Client: The target is a DUF982 domain-containing protein from Rhizobium: MLVHRWKKPLVLGDRRIRIVVGSPEEAMNWLIHEPNQTSDKWRRAWQACRAAIDGRMAAEDARSAVQLAVER

The starting antibody Fv, numbered sequentially along each chain, is: VH: EVQLVESGGGLVKPGGSLRLSCAASGFDISETWMNWVRQAPGKGLEWVGRIFAKFFEEPTDYAAPVKGRFTISRDDSKNTLYLQMNSLKSEDTAVYYCTTDIRDDDDDEYRDYWGQGTLVTVSS VL: QSVLTQPPSVSGAPGQRVTISCTGSSSNIGGAYQYYWYQQLPGTAPKLIIYGDNNRPSGVPDRFSASKSGPSASLAITGLQAEDEADYYCQSGGFSPSMPLVFGTGTKVTVL

This is the structural model for those sequences.
Amino acid sequence: MLVHRWKKPLVLGDRRIRIVVGSPEEAMNWLIHEPNQTSDKWRRAWQACRAAIDGRMAAEDARSAVQLAVER
Amino acid sequence: EVQLVESGGGLVKPGGSLRLSCAASGFDISETWMNWVRQAPGKGLEWVGRIFAKFFEEPTDYAAPVKGRFTISRDDSKNTLYLQMNSLKSEDTAVYYCTTDIRDDDDDEYRDYWGQGTLVTVSS
Amino acid sequence: QSVLTQPPSVSGAPGQRVTISCTGSSSNIGGAYQYYWYQQLPGTAPKLIIYGDNNRPSGVPDRFSASKSGPSASLAITGLQAEDEADYYCQSGGFSPSMPLVFGTGTKVTVL
């Protein structure tokens, strides 16, 4: 199943590493490599991406959840 | 330092059962995903299944050839991952690795961690 | 039938460029997902050399690079060296039951 691409991708990572993420599924691949996967922000982002892939949430709303999870 | 050590491999007859362990140190396995990957002698890598961090509602996922026969679990108090293998077939003969790929908190680098592997042989 | 097909072997002389293709056998794999590449030296566990399509972990030489297009991905090794002789696997897939994690069939790189 192909997942809808976001209209504008996110650029994730820090000062040394930049990863362009253009869909909920690509975001899940980034999130799964976080060293702590039990925080509230992480869980909300993951669940939003999962919902978008399942058709229960708009892909653009999942983008917003991921963006909030990576902001400091 | 992160270390993963598999154990529990051995010789088993078709239809038998075996439980593999993966003892982890240097990080908390309940906070990240973990995978089992196998490699038949002289063959390529094959993903077997995964377990997600604690608090997932659907915590495990399996490759089609092993679904219904293999079960992944975790004992958080022992920091140890398990693979319960039932109804074993000759096709399950392989070296079994536990592994994960995560970013390191200290230097923000992606790192993969693999154990040394444990051999399971299914033979009459 | 989610399979990532790689050529069984490729070879090159020292200093040359070799490429390894990785192609999905199903329309459901490859295009929507990121690719990872692993190197496996003889007698050792695999090691990640490319993540998130074209990022290198620290310590991986910049002569390793990758790209993707739709259901296909490619690993390139430039300036081929004897130490690059190994088996290489692509990996892709996702987190739904219909699109699990899948390793490619593997490619042996031989340095002539």

Consultant: All structures and outcomes here come from computational prediction, with nothing measured in a lab.

Client: The first candidate is light A32R. Ala32 rests against the target's Leu2. What happens?

Consultant: The substitution is predicted to be tolerated, with no real change. Arginine forms a salt bridge with target Glu25, but heavy Lys54 and Phe55 leave target Thr38, so gains and losses may cancel. The starting design remains the parent sequence.

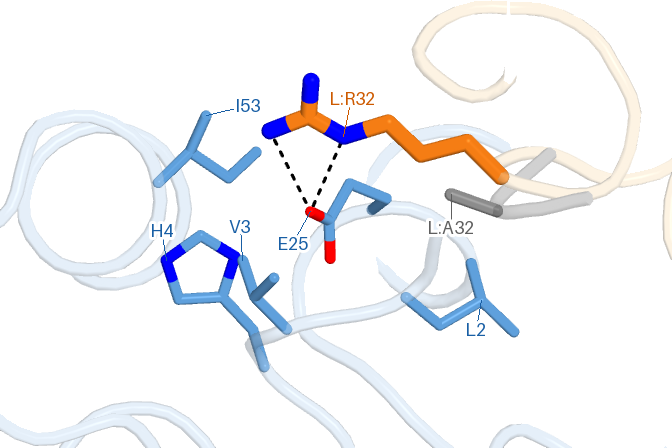
Light A32R near target Leu2 and Glu25, with the old side chain gray, the new one orange and target residues blue. The close-ups each come from a single predicted structure, whose polar contacts are dashed; some don't hold up in repeat predictions, and the text doesn't count them.

Client: What about heavy E109Y? Glu109 makes a salt bridge with target Arg16.

Consultant: It is a better predicted binder and becomes the parent sequence. Tyrosine lies against target Ile17, and new links appear elsewhere: heavy Glu58 to target Arg50, heavy Asp101 to target His33, and light Asn55 to the backbone of target Arg18. Covering a nonpolar side chain may be worth more here than the charge pair.

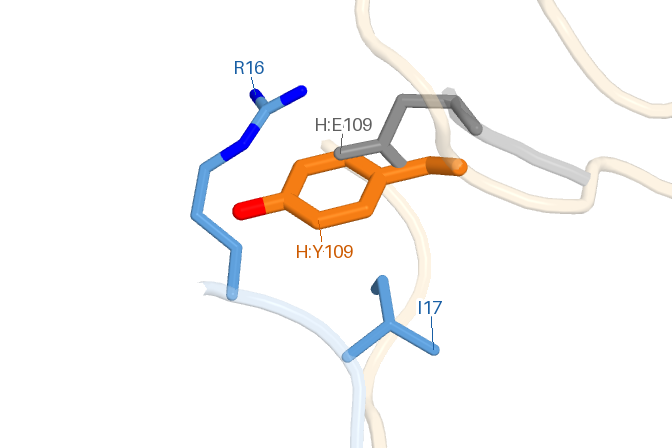
Heavy E109Y with target Arg16 and Ile17.

Client: And heavy Y109L, replacing that ring on target Ile17?

Consultant: Computed binding goes down. Leucine sits against target Arg16 instead, and the heavy Glu58 and Asp101 links disappear. Being hydrophobic is apparently not enough; tyrosine's reach or flat shape may matter.

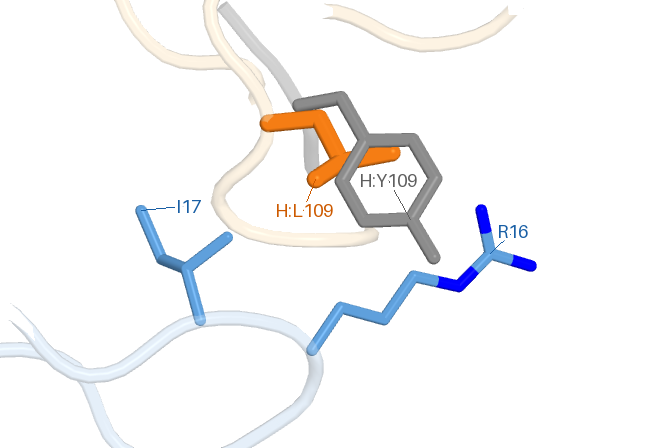
Heavy Y109L beside target Arg16 and Ile17.

Client: Light Asn55 touches target Ile17 and hydrogen-bonds to the Arg18 backbone. How does N55S fare?

Consultant: It underperforms in silico. Serine keeps no lasting contact, probably because it is too short to reach that backbone.

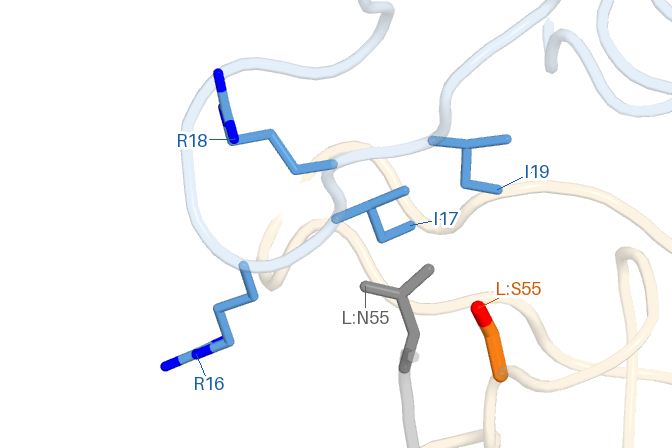
Light N55S with target Arg16 through Ile19.

Client: What about light N55D, at the same site by target Ile17 and Arg18?

Consultant: That is a far poorer predicted binder, with no reliable placement on the target. Aspartate matches asparagine in size but cannot donate a hydrogen bond, so the site plausibly needs a neutral amide.

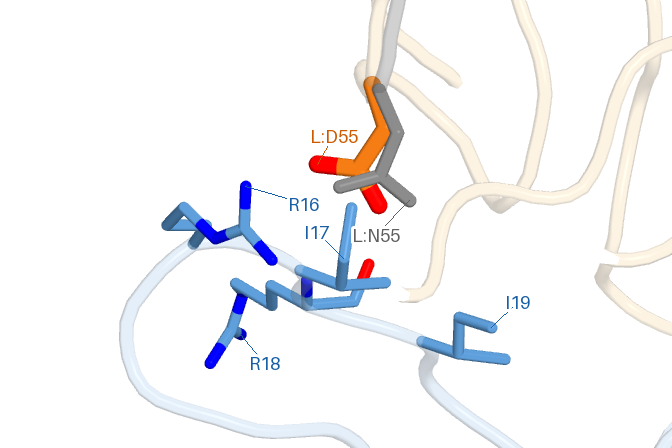
Light N55D overlaid on the parent pose, with target Arg16 through Ile19.

Client: Suppose heavy Tyr109, on target Ile17, changes by Y109I?

Consultant: This is predicted to be damaging, and the binding geometry becomes uncertain. Both branched aliphatic residues fall short of tyrosine, which suggests a preference for the ring.

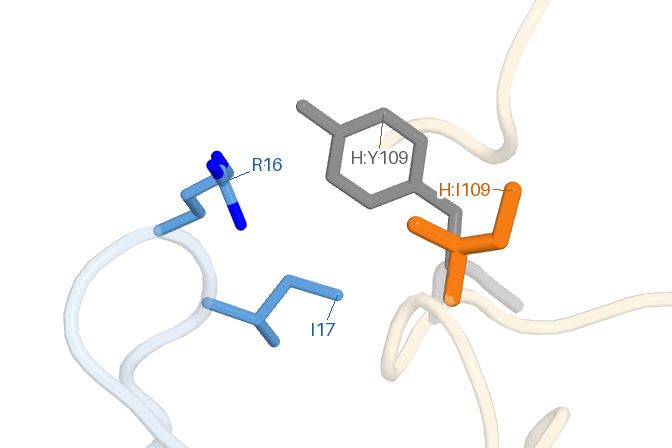
Heavy Y109I near target Arg16 and Ile17.

Client: Light Gln34 hydrogen-bonds to target Asn29 and, through its backbone, to Glu26, which it also leans on. What does Q34R do?

Consultant: Computed binding falls sharply, and no dependable pose emerges. Despite the nearby acid, a longer, charged side chain may not fit this polar site.

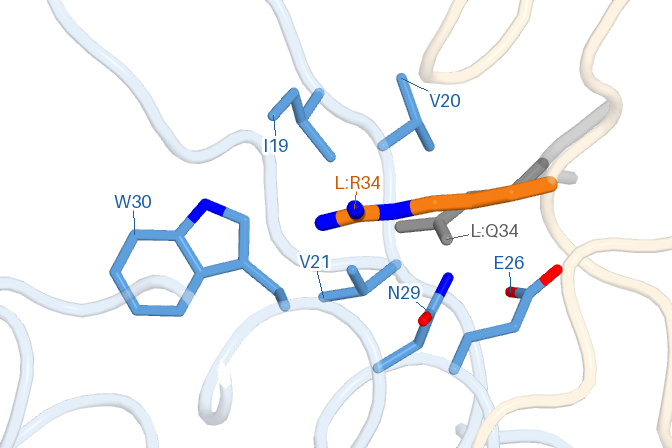
Light Q34R overlaid on the parent pose, near target Glu26, Asn29 and Trp30.

Client: Next is heavy R103D. In the parent sequence, Arg103 lies against target Pro35.

Consultant: It underperforms badly in silico, with no trustworthy complex to inspect. Arg103 pairs with target Glu34 in the starting design, so an aspartate there might be repelled.

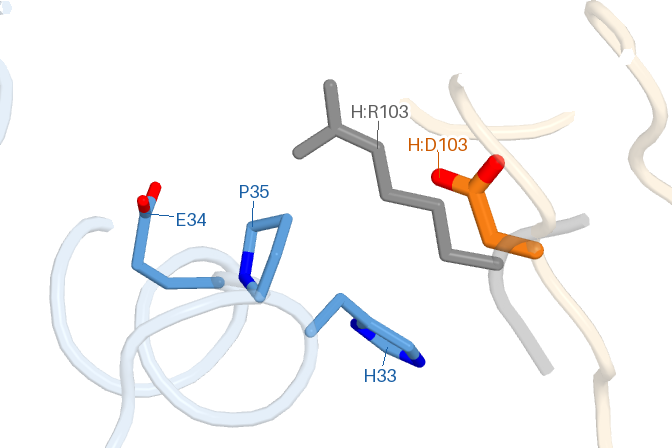
Heavy R103D overlaid on the parent pose, with target His33, Glu34 and Pro35.

Client: And light Q34L, replacing the glutamine that contacts target Glu26 and Asn29?

Consultant: It is a poorer predicted binder, and its pose is unclear. Leucine cannot make the side-chain hydrogen bond. Taken with the arginine result, this suggests the site prefers a neutral polar residue.

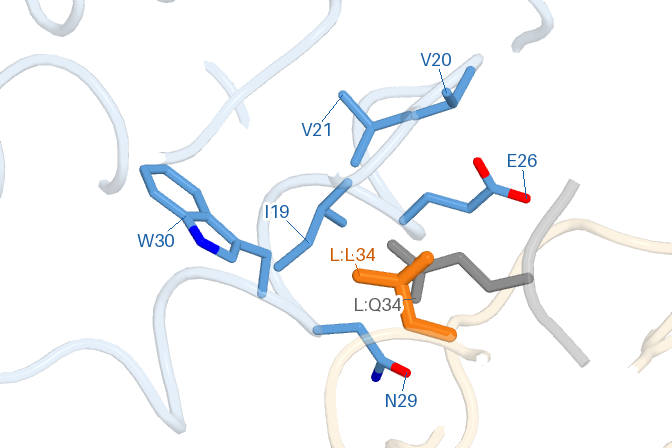
Light Q34L near target Glu26, Asn29 and Trp30.

Client: Heavy Tyr110 presses against target His33. How about Y110S?

Consultant: The substitution is predicted to be very damaging, and the antibody has no convincing placement. Serine keeps a hydroxyl but loses the ring, which likely supplies the useful surface against the histidine.

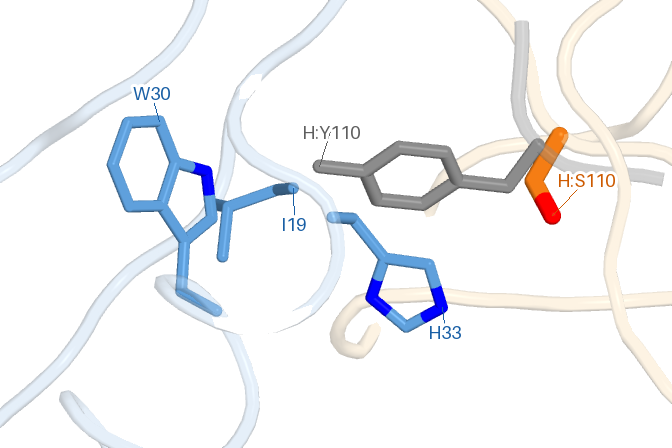
Heavy Y110S overlaid on the parent pose, with target Ile19, Trp30 and His33.

Client: Heavy Trp33 lies against target Ile32 and His33. What comes of W33T?

Consultant: It outperforms the parent sequence in silico and is carried forward. Threonine only grazes target Ile32, but heavy Phe55 gains contacts with target Gln37 and Arg43, and heavy Glu57 forms a salt bridge with that arginine. Removing bulk may let the neighboring CDR-H2 loop settle closer.

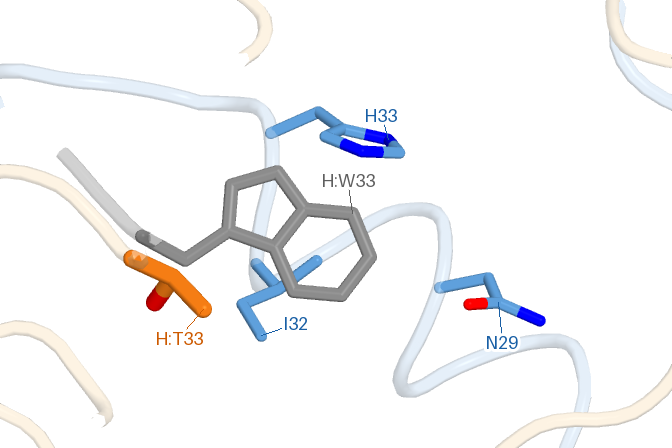
Heavy W33T with target Asn29, Ile32 and His33.

Client: What about heavy I102T? Ile102 now has no consistent target contact.

Consultant: Computed binding goes up, making this the parent sequence. Threonine merely brushes target His33. Farther away, light Ser27 gains a backbone hydrogen bond to target Arg5, and light Ser96 meets target Glu25. The local contact explains little, so the effect may be indirect.

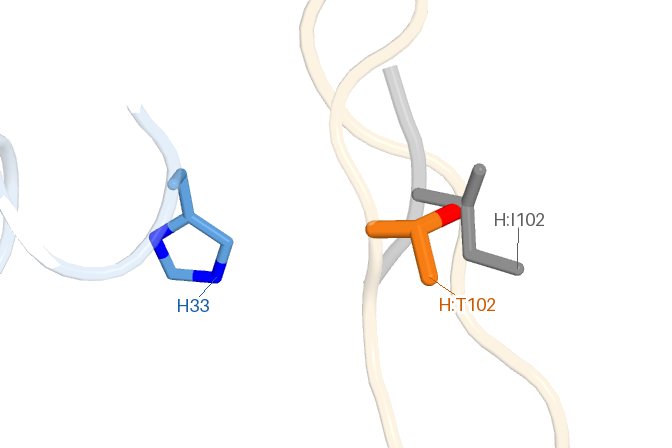
Heavy I102T beside target His33.

Client: Heavy Glu31 also has no consistent target contact at this stage. What does E31K do?

Consultant: It is a much poorer predicted binder. Lysine makes no lasting contact either, and the light Ser27 bond to target Arg5 is lost. Contacts hardly account for the drop, though added positive charge may suit this arginine-rich target poorly.

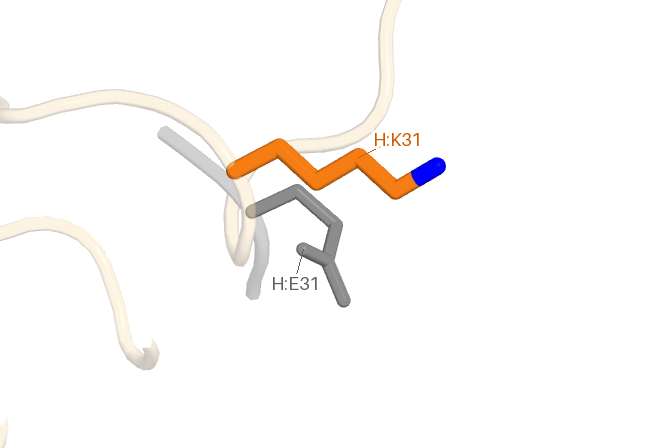
Heavy E31K, with no target residue near enough to draw.

Client: Heavy Asp108 just skims target Arg16. How does D108Y fare?

Consultant: Computed binding drops steeply, leaving no credible pose. Losing an acid near the arginine could be responsible, as could the ring's bulk.

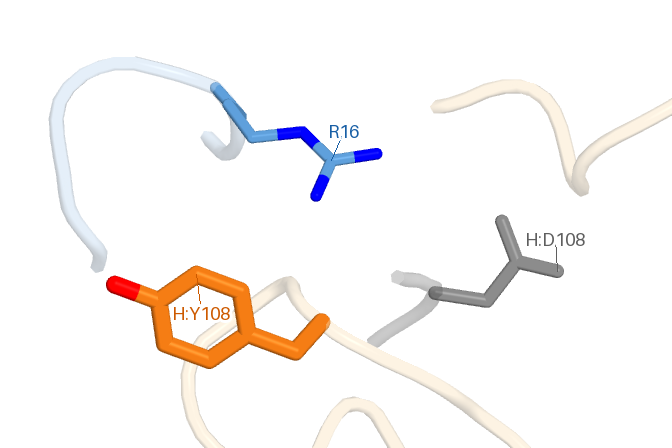
Heavy D108Y overlaid on the parent pose, with target Arg16.

Client: Light Asn28 lightly touches target Leu2, Val3 and Arg5. What about N28V?

Consultant: It underperforms by a wide margin in silico. Valine holds no contact, and neighboring light Ser27 loses target Arg5. Light Asn55 and Phe95 also lose contacts. Asparagine may help shape CDR-L1 in a way that branched valine cannot.

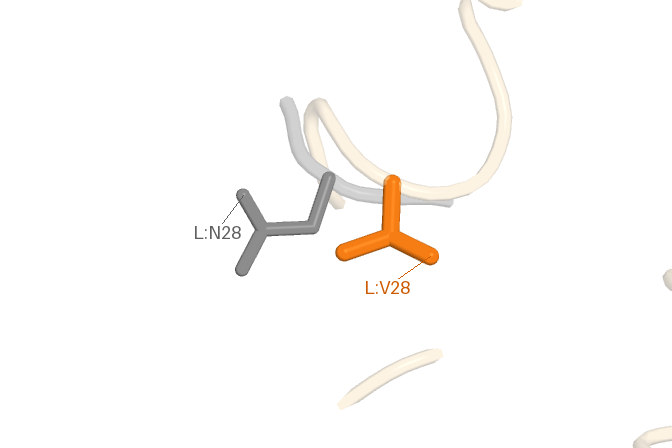
Light N28V, with the parent overlaid on the new pose and no target residue near enough to draw.

Client: Heavy Glu58 touches and hydrogen-bonds to target Trp46, and forms a salt bridge with Arg50. What does E58D do?

Consultant: It is predicted to be damaging. Aspartate holds neither partner. The charge is unchanged, so the missing methylene probably leaves the carboxylate out of reach.

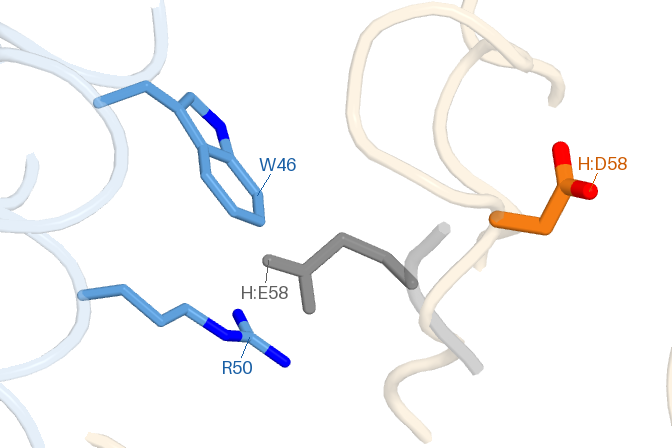
Heavy E58D with target Trp46 and Arg50.

Client: And light S98R? Ser98 makes glancing contact with target Leu2 and Glu25.

Consultant: That is a far poorer predicted binder. The arginine ends up near target Arg50, while light Ser27 loses target Arg5 and light Tyr33 loses target Pro9 and Gly22. Repulsion between the arginines likely shifts the light chain.

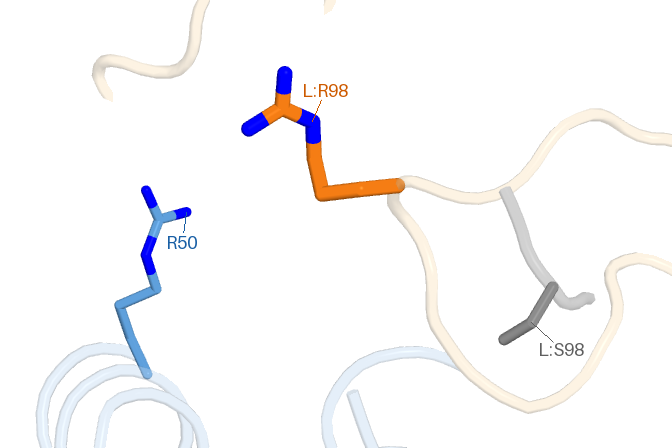
Light S98R near target Arg50, with the parent overlaid on the new pose.

Client: Which design comes out best overall?

Consultant: The one combining heavy E109Y, W33T and I102T, a far better predicted binder than the start, with a confidently modelled interface: VH: EVQLVESGGGLVKPGGSLRLSCAASGFDISETTMNWVRQAPGKGLEWVGRIFAKFFEEPTDYAAPVKGRFTISRDDSKNTLYLQMNSLKSEDTAVYYCTTDTRDDDDDYYRDYWGQGTLVTVSS VL: QSVLTQPPSVSGAPGQRVTISCTGSSSNIGGAYQYYWYQQLPGTAPKLIIYGDNNRPSGVPDRFSASKSGPSASLAITGLQAEDEADYYCQSGGFSPSMPLVFGTGTKVTVL

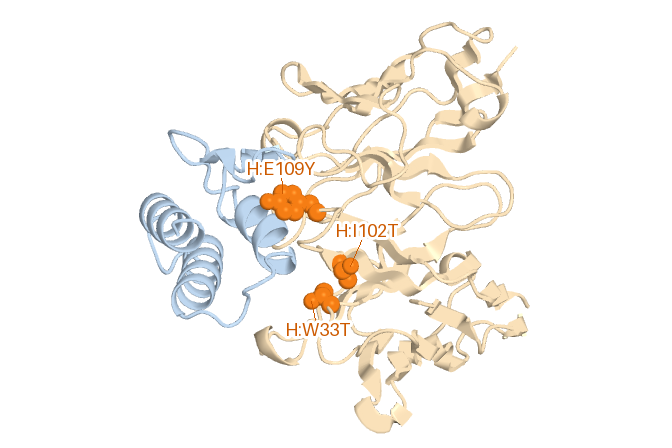
The final complex, with the target pale blue, the binder pale orange and side chains that differ from the start as orange spheres.

Client: So what does this target want from a binder?

Consultant: The predictions favor aromatic rings against its helices. Heavy Phe52 and Phe56 cover target Ile32 and Trp46, light Phe95 covers target Met28 and Trp46, and heavy Tyr110 meets target His33. Tyrosine is also the best residue tried at heavy 109, although it is not among the final model's main contacts. Threonine does better than the larger originals at heavy 33 and 102.

Polar positions appear to need exact length and chemistry: neutral amides at light 55 and 34, facing the target's Arg18 backbone and Glu26, a full-length glutamate at heavy 58 for target Trp46 and Arg50, and arginine at heavy 103 for target Glu34.

The predictions also favor keeping heavy Glu31, heavy Asp108 and light Asn28, despite how little they touch. They argue against shortening the hydrogen-bonding side chains, placing an acid near target Glu34, or adding positive charge near target Arg50.